# Designing a minibinder against a Rhodobacterales endoribonuclease L-PSP

The binder covers a loop and a neighbouring helix on endoribonuclease L-PSP from Rhodobacterales. The loop mixes aspartates with isoleucine, valine and proline, while the helix presents a leucine among polar and charged side chains. The 83-residue minibinder meets this surface with its β-strands and adjoining loops.

Target sequence: MTKPRAITPAGMEGYVDDWHMSPGLMVGDFLFLTGMTGAGPDGIVDPDPETQIRLAFQRADAVLQEAGLSFAHVVEMTSYHVGIASHIDAFRAIRSEYVAAPHPAWTAIEVAGFVTPGTVCELRIVAHRTPV

Starting binder: SDPNIMRYRVRLRGRDFTVKVRRAGNLYVFLITPNKLFAAFALVDARTGEVLKFDLFPRVAGGLDAERVREHLREGARRFLAR

Backbone model:
């Protein structure tokens, strides 16, 4: 039985220490990322949607890299949005800078809100470490 | 053209960065690479100039000294408020 392995990039200790969640958890060949937003674990949120989206992807990318992976290994992505109509074009543009063929399965969905007020986007990502 | 945004370039340990300040109540101050990655972030109280929160993103910042970066972001806030 393969023990789960926590993936905690430098600077993301607050997810573990304050919220008791792993930025990433490797279980066998799967990497599960915690929800990533423009607010870190102690979250102050820049009200600009593009800044939040870029920070969310940057944080997700840091977890992937710490696990020795990249967005080419991402197999599933759910993005949660408040006000999806107002920023979905910006979200798609920024997302296109990160995702790579064969592209993850993706659902984008409107929600009522997030833990940190003012957050407009959260990423739920699963990666798999098969050769790309 | 946006009066709530200020940007200027700095060079730190031979690397180019942009300091970006945005006011939205308090000041949101970022150290940004040329390829649009965030090396650091500070939230600064717009009334007092106090740094309320400071994050360094080590994978992007590399070996930059946290206290020196923090001071650069505080200086960005000071420049913005002096306009």

All structures and mutation effects here are computed predictions, not measurements. Each mutant is compared with the parent sequence, meaning the best design at that point.

## The acidic loop and the interface margins

Arg22Leu replaces a binder strand residue that forms a salt bridge with target Asp46 and rests against Asp48. The computed result is much weaker binding. The mutant cannot be placed reliably on the target, probably because leucine offers these carboxylates neither charge nor hydrogen bonds.

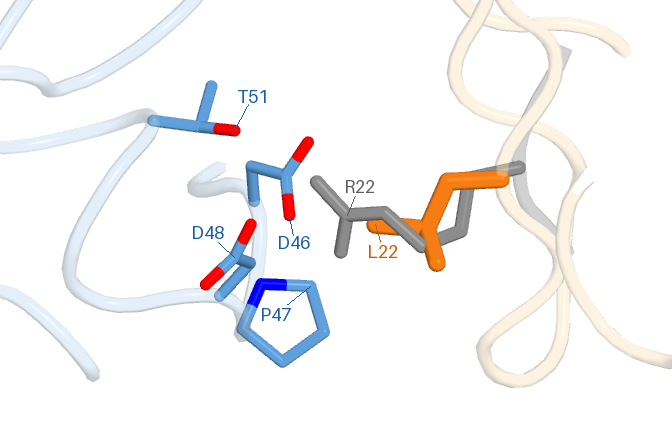
Arg22Leu beside target Asp46, Pro47, Asp48 and Thr51, with the old side chain gray, the new one orange and target residues blue. Only one of the repeated predictions is pictured each time, with dashes for its possible hydrogen bonds; the text counts only contacts that most of the models share.

Asn35Arg and Asp55Gly change a loop residue and a strand residue, neither in steady contact with the target. This mutant is predicted to bind more strongly and becomes the parent sequence. Neither new residue makes steady contact either, and binder Lys53 loses its salt bridge to target Asp42, so the contacts do not explain the gain.

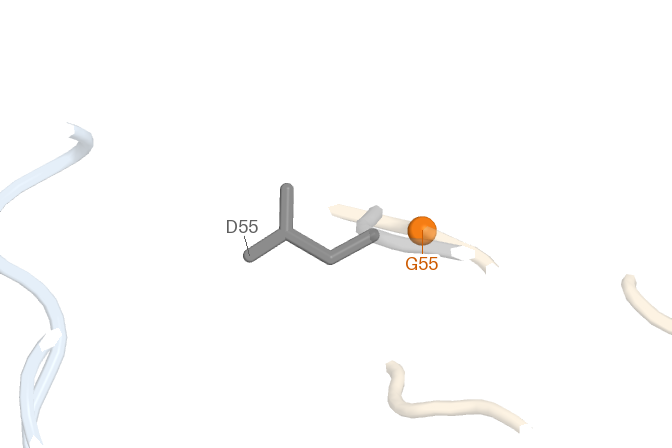
Asp55Gly, with no target residue near enough to draw.

Tyr28Trp enlarges a strand residue lying on target Val45, Asp46 and Pro47, while Val60Leu alters a loop residue that grazes target Gln58. Predicted binding after these mutations is much weaker. No dependable binding arrangement emerges. The indole may be too bulky against the loop, but either mutation could be responsible.

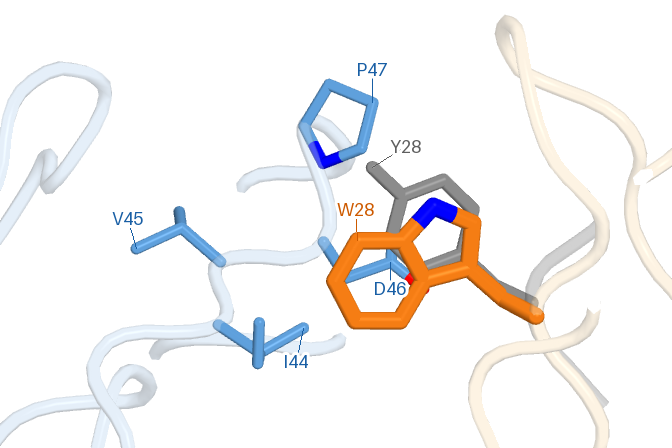
Tyr28Trp beside target Ile44, Val45, Asp46 and Pro47.

Lys53Met changes a strand residue that leans on target Ile44. With this mutation, the complex is expected to form far less readily. Methionine still touches Ile44 and also reaches target Asp42, so lost packing is no explanation. Perhaps a polar tip is preferable beside this acidic loop.

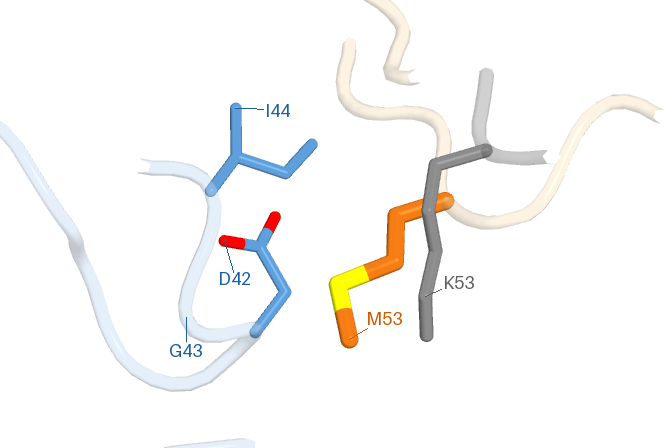
Lys53Met beside target Asp42, Gly43 and Ile44.

## The helix face and its flanking contacts

Leu37Glu puts an acid in a binder loop where leucine rests against target Gln58. Binding is computed to be weaker. The Gln58 contact disappears and the glutamate sits near target Asp61, suggesting charge repulsion on top of lost packing.

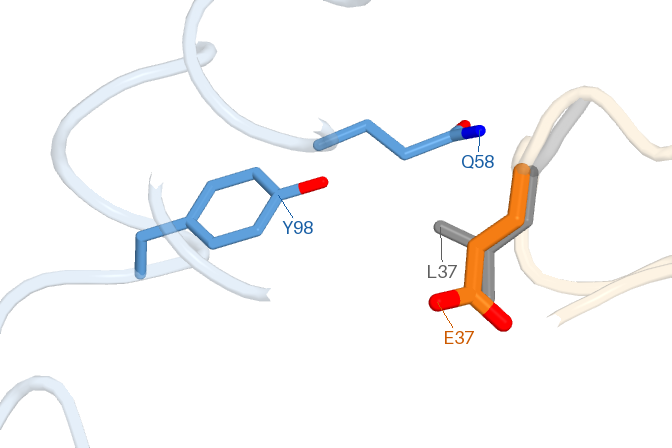
Leu37Glu with target Gln58 and Tyr98.

Phe57Ser removes a binder loop's aromatic ring from target Leu55. The mutant is predicted to bind far less strongly than the parent sequence. Serine only brushes target Gln58, and binder Phe30 also loses contact with Leu55. A small polar side chain apparently cannot cover this hydrophobic spot.

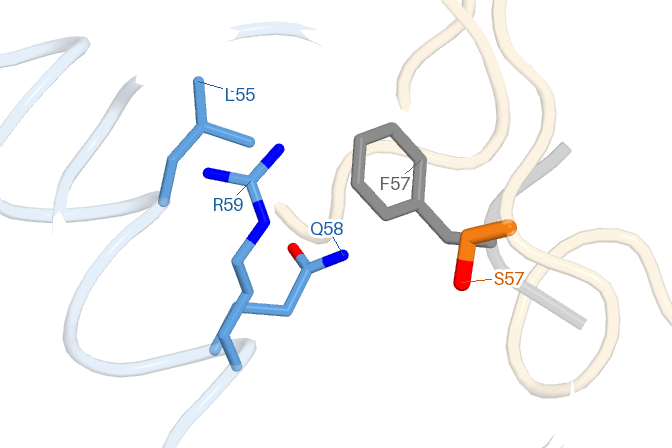
Phe57Ser with target Leu55, Gln58 and Arg59.

Tyr28Met comes with Arg59Ser. The tyrosine covers target Val45 through Pro47, while binder Arg59 reaches from a loop to target Ala62 and Gln65 and pairs with Glu66. Modelled binding after the pair is much weaker. Methionine touches target Ile44 through Asp46 but misses Pro47, and serine makes no steady contact. Losing the ring, the salt bridge or both probably outweighs a new hydrogen bond from binder Lys20 to target Thr51.

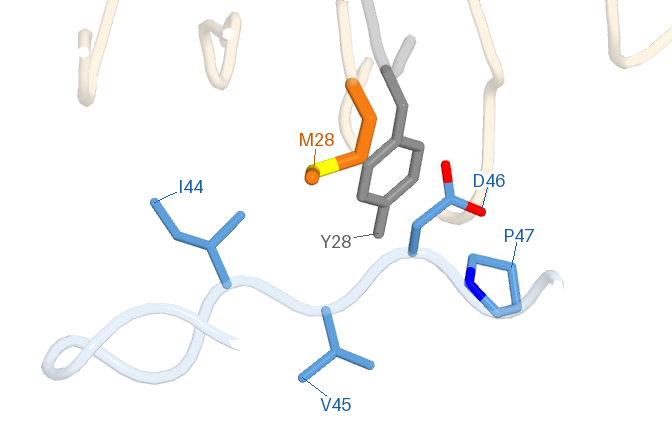
Tyr28Met beside target Ile44, Val45, Asp46 and Pro47.

Lys53Tyr and Phe57Val alter the residues touching target Ile44 and Leu55, respectively. If the binder takes both, its complex is expected to form far less readily. There is no trustworthy placement to inspect, though the result agrees with the earlier sensitivity of each position alone.

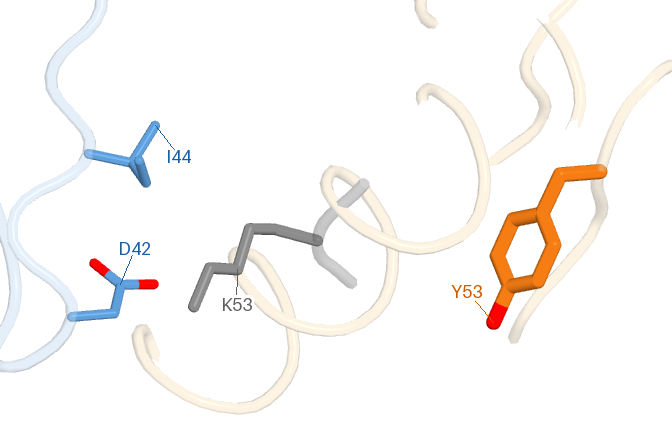
Lys53Tyr, overlaid on the earlier design's pose, with target Asp42 and Ile44.

Ile32Leu changes a strand residue without steady target contact. Its partner, Phe38Tyr, changes a loop residue that lies across target Thr51, Arg54, Leu55 and Gln58 and makes a backbone hydrogen bond to Gln58. The computation gives weaker binding. Tyrosine keeps all of these except Arg54, while contacts elsewhere shift in both directions. The hydroxyl may fit poorly, or Leu32 may alter the binder's own packing.

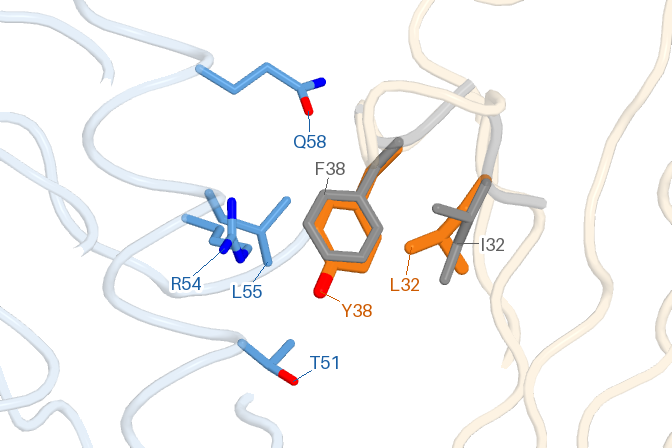
Phe38Tyr and Ile32Leu with target Thr51, Arg54, Leu55 and Gln58.

Arg22His and Phe38Leu replace the salt-bridge partner of target Asp46 and that same ring on the helix. This mutant is predicted to bind far less strongly, and its position on the target is uncertain. Histidine is shorter and mostly neutral, and leucine offers less surface than phenylalanine, so both could contribute.

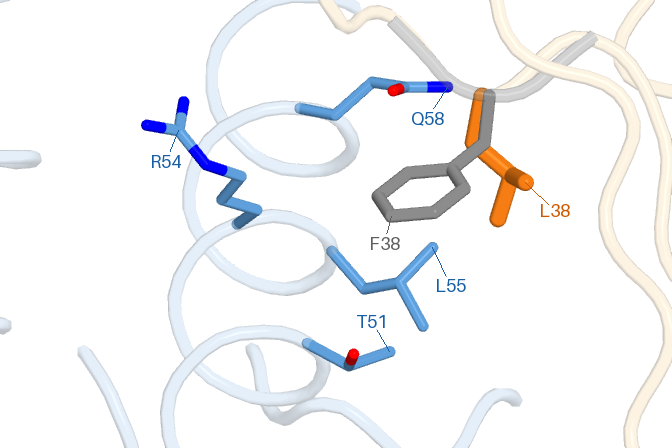
Phe38Leu, overlaid on the earlier design's pose, with target Thr51, Arg54, Leu55 and Gln58.

## The strands over target Asp42 to Asp48

Arg22Ile puts a β-branched side chain where arginine meets target Asp46 and Asp48. Predicted binding after this mutation is much weaker, with no reliable placement. Isoleucine generally suits strands, but like leucine it presumably cannot replace a polar link to the aspartates.

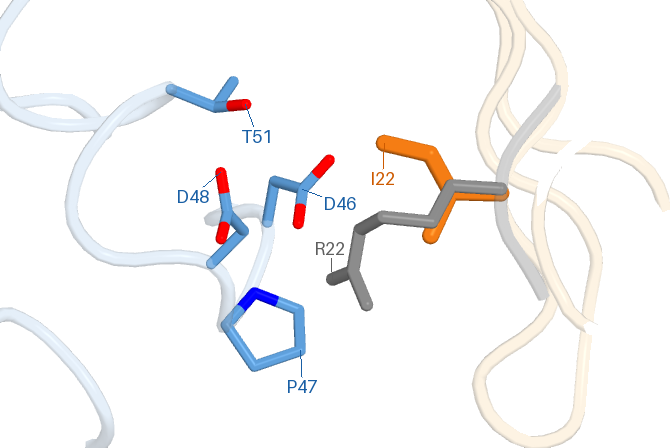
Arg22Ile, overlaid on the earlier design's pose, with target Asp46, Pro47, Asp48 and Thr51.

Phe41Gln replaces a strand aromatic that touches target Ile44. With glutamine there, the complex is expected to form more readily, and the mutation joins the parent sequence. Gln41 keeps the Ile44 contact and hydrogen-bonds to target Asp42, while binder Lys53 gains a hydrogen bond to the backbone of target Gly43. Although some packing is lost elsewhere, a slimmer, flexible side chain may let the strands settle better against the loop.

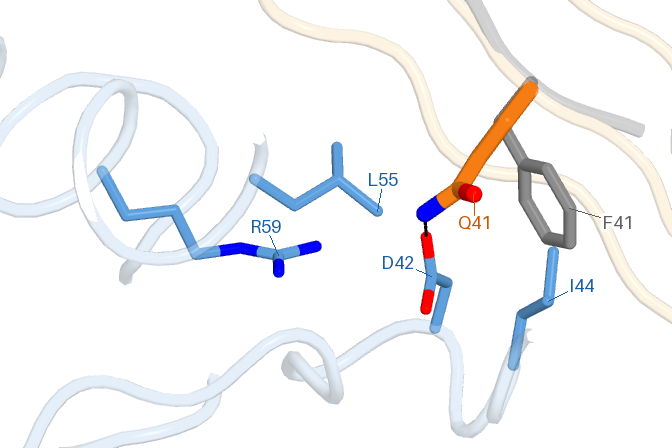
Phe41Gln with target Asp42, Ile44, Leu55 and Arg59.

Gln41Met swaps that glutamine, with its contacts to target Asp42 and Ile44, for a nonpolar residue of similar length. Computed binding is essentially unaltered, and glutamine stays. Methionine lacks the hydrogen bond but touches target Ile44 and Leu55. The bond therefore seems dispensable, either because shape matters more or because the extra packing compensates.

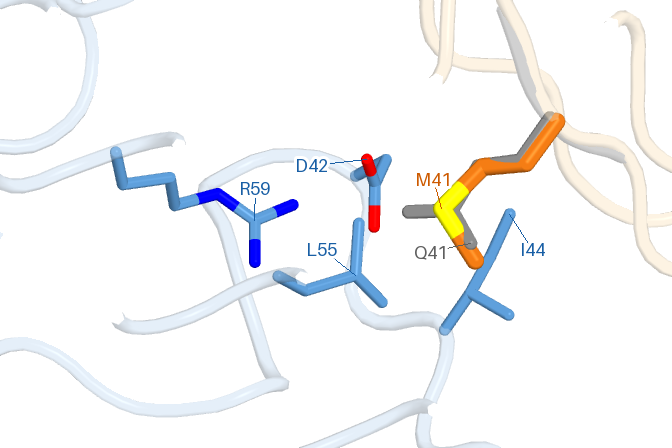
Gln41Met with target Asp42, Ile44, Leu55 and Arg59.

Lys53Gln is paired with Phe57Ala. The lysine now hydrogen-bonds to target Gly43 and touches Ile44, and the phenylalanine lies against target Leu55 and Arg59. The mutant is predicted to bind far less strongly. Glutamine retains only Ile44, and alanine merely skims target Gln58. Given Phe57Ser, the missing ring is the likelier cause, although this pair cannot establish that.

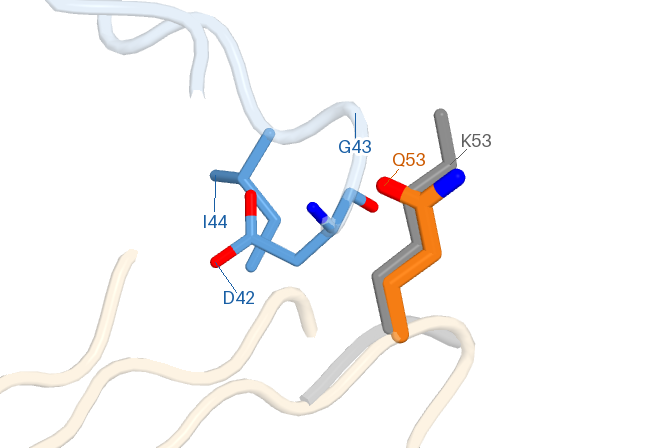
Lys53Gln beside target Asp42, Gly43 and Ile44.

Tyr28Asn and Arg59Lys change the ring on target Ile44, Asp46 and Pro47 and the arginine on target Ala62, Gln65 and Glu66. Modelled binding afterwards is weaker. Asparagine touches only Asp46, lysine keeps only the Glu66 salt bridge, and the hydrogen bonds from binder Gln41 and Lys53 disappear. Reduced coverage at either site may account for the decline.

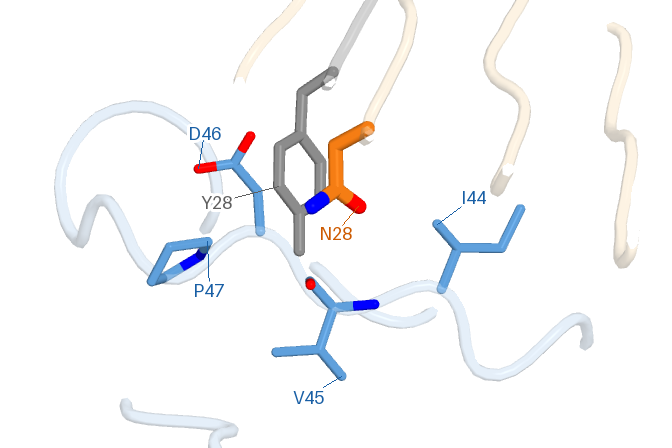
Tyr28Asn beside target Ile44, Val45, Asp46 and Pro47.

Ala24Ser changes a loop residue that just reaches target Pro47, and Lys53Gln again replaces the lysine on target Gly43 and Ile44. With both, the complex is expected to form about as readily, and the parent sequence is kept. Serine remains marginal, while glutamine holds Ile44 without the Gly43 bond. Unless serine compensates, binder position 53 needs no positive charge, which further implicates Phe57Ala in the earlier pair.

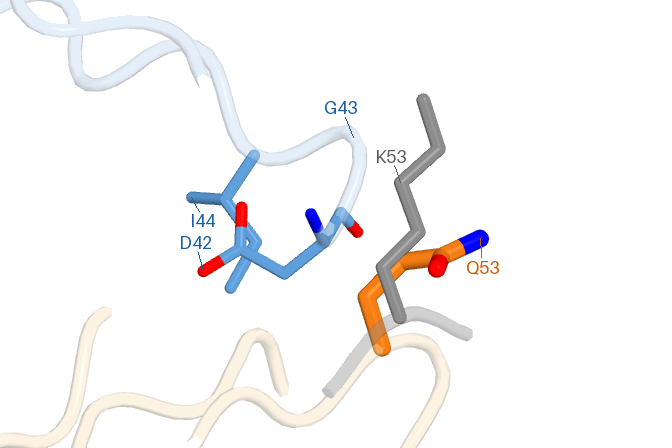
Lys53Gln with target Asp42, Gly43 and Ile44.

Phe30Asn replaces a strand aromatic resting on target Thr51, and Arg47Lys changes a loop residue with no steady target contact. The computed result is tighter binding, so both are carried forward. Asn30 hydrogen-bonds to target Asp46, and binder Arg22 moves its salt bridge from Asp46 to Asp48, while binder Gln41 loses its bond to target Asp42. Giving Asp46 and Asp48 separate partners is a plausible benefit. Lys47 makes no steady contact, but an indirect contribution cannot be excluded.

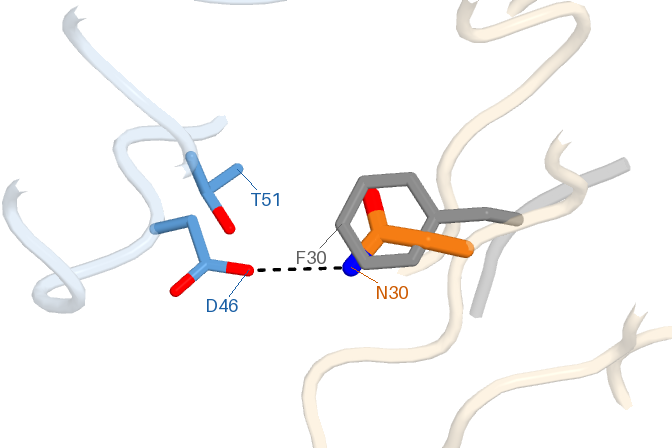
Phe30Asn beside target Asp46 and Thr51.

Arg22Lys and Gln41Trp alter the partner of target Asp48 and the glutamine now lying on target Pro41 and Ile44. This mutant is predicted to bind far less strongly than the parent sequence. Lysine pairs with target Asp46, which loses its hydrogen bond from binder Asn30. Tryptophan touches target Asp42 and Ile44, and binder Phe54 loses a backbone hydrogen bond to Asp42. Competition for Asp46 and crowding by the indole are both possible causes.

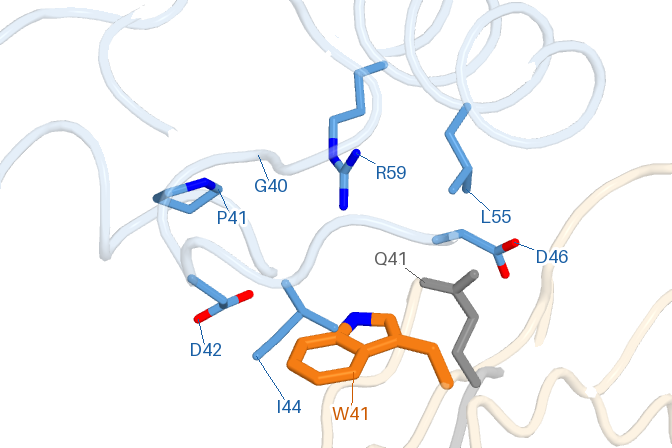
Gln41Trp with target residues including Pro41, Asp42, Ile44 and Leu55.

## The whole interface

The best design carries Phe30Asn, Asn35Arg, Phe41Gln, Arg47Lys and Asp55Gly. It is predicted to bind much more strongly than the starting binder, with a confidently modelled interface.

Final binder: SDPNIMRYRVRLRGRDFTVKVRRAGNLYVNLITPRKLFAAQALVDAKTGEVLKFGLFPRVAGGLDAERVREHLREGARRFLAR

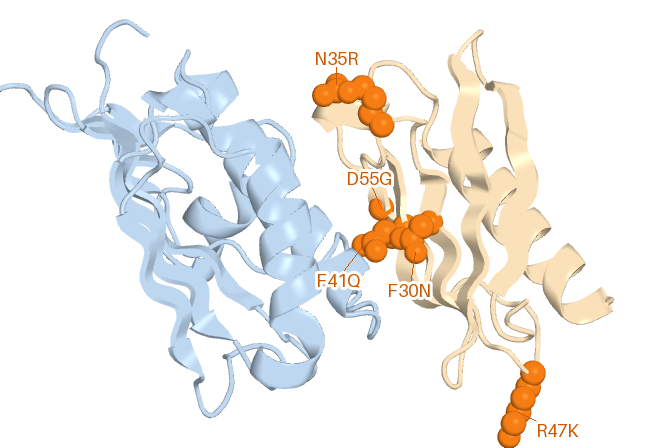
The final complex, with the target pale blue, the binder pale orange and the side chains that differ from the start as orange spheres.

Along the target's acidic loop, the predictions favor polar partners: binder Arg22 for Asp48 and, on evidence from a double mutant, Asn30 for Asp46. Over target Ile44, they favor flexible glutamine or methionine at binder position 41 and a long side chain with a polar tip, lysine or apparently glutamine, at 53.

On the helix, they favor binder Phe57 over target Leu55, and leucine at 37 against target Gln58. Binder Tyr28 on the target loop, Phe38 across the helix and Arg59 at target Glu66 also look worth keeping, although each is changed only in double mutants.

The predictions argue against aliphatic residues at binder position 22, methionine at 53, a negative charge at 37, small side chains at 57 and, probably, bulky aromatics at 41.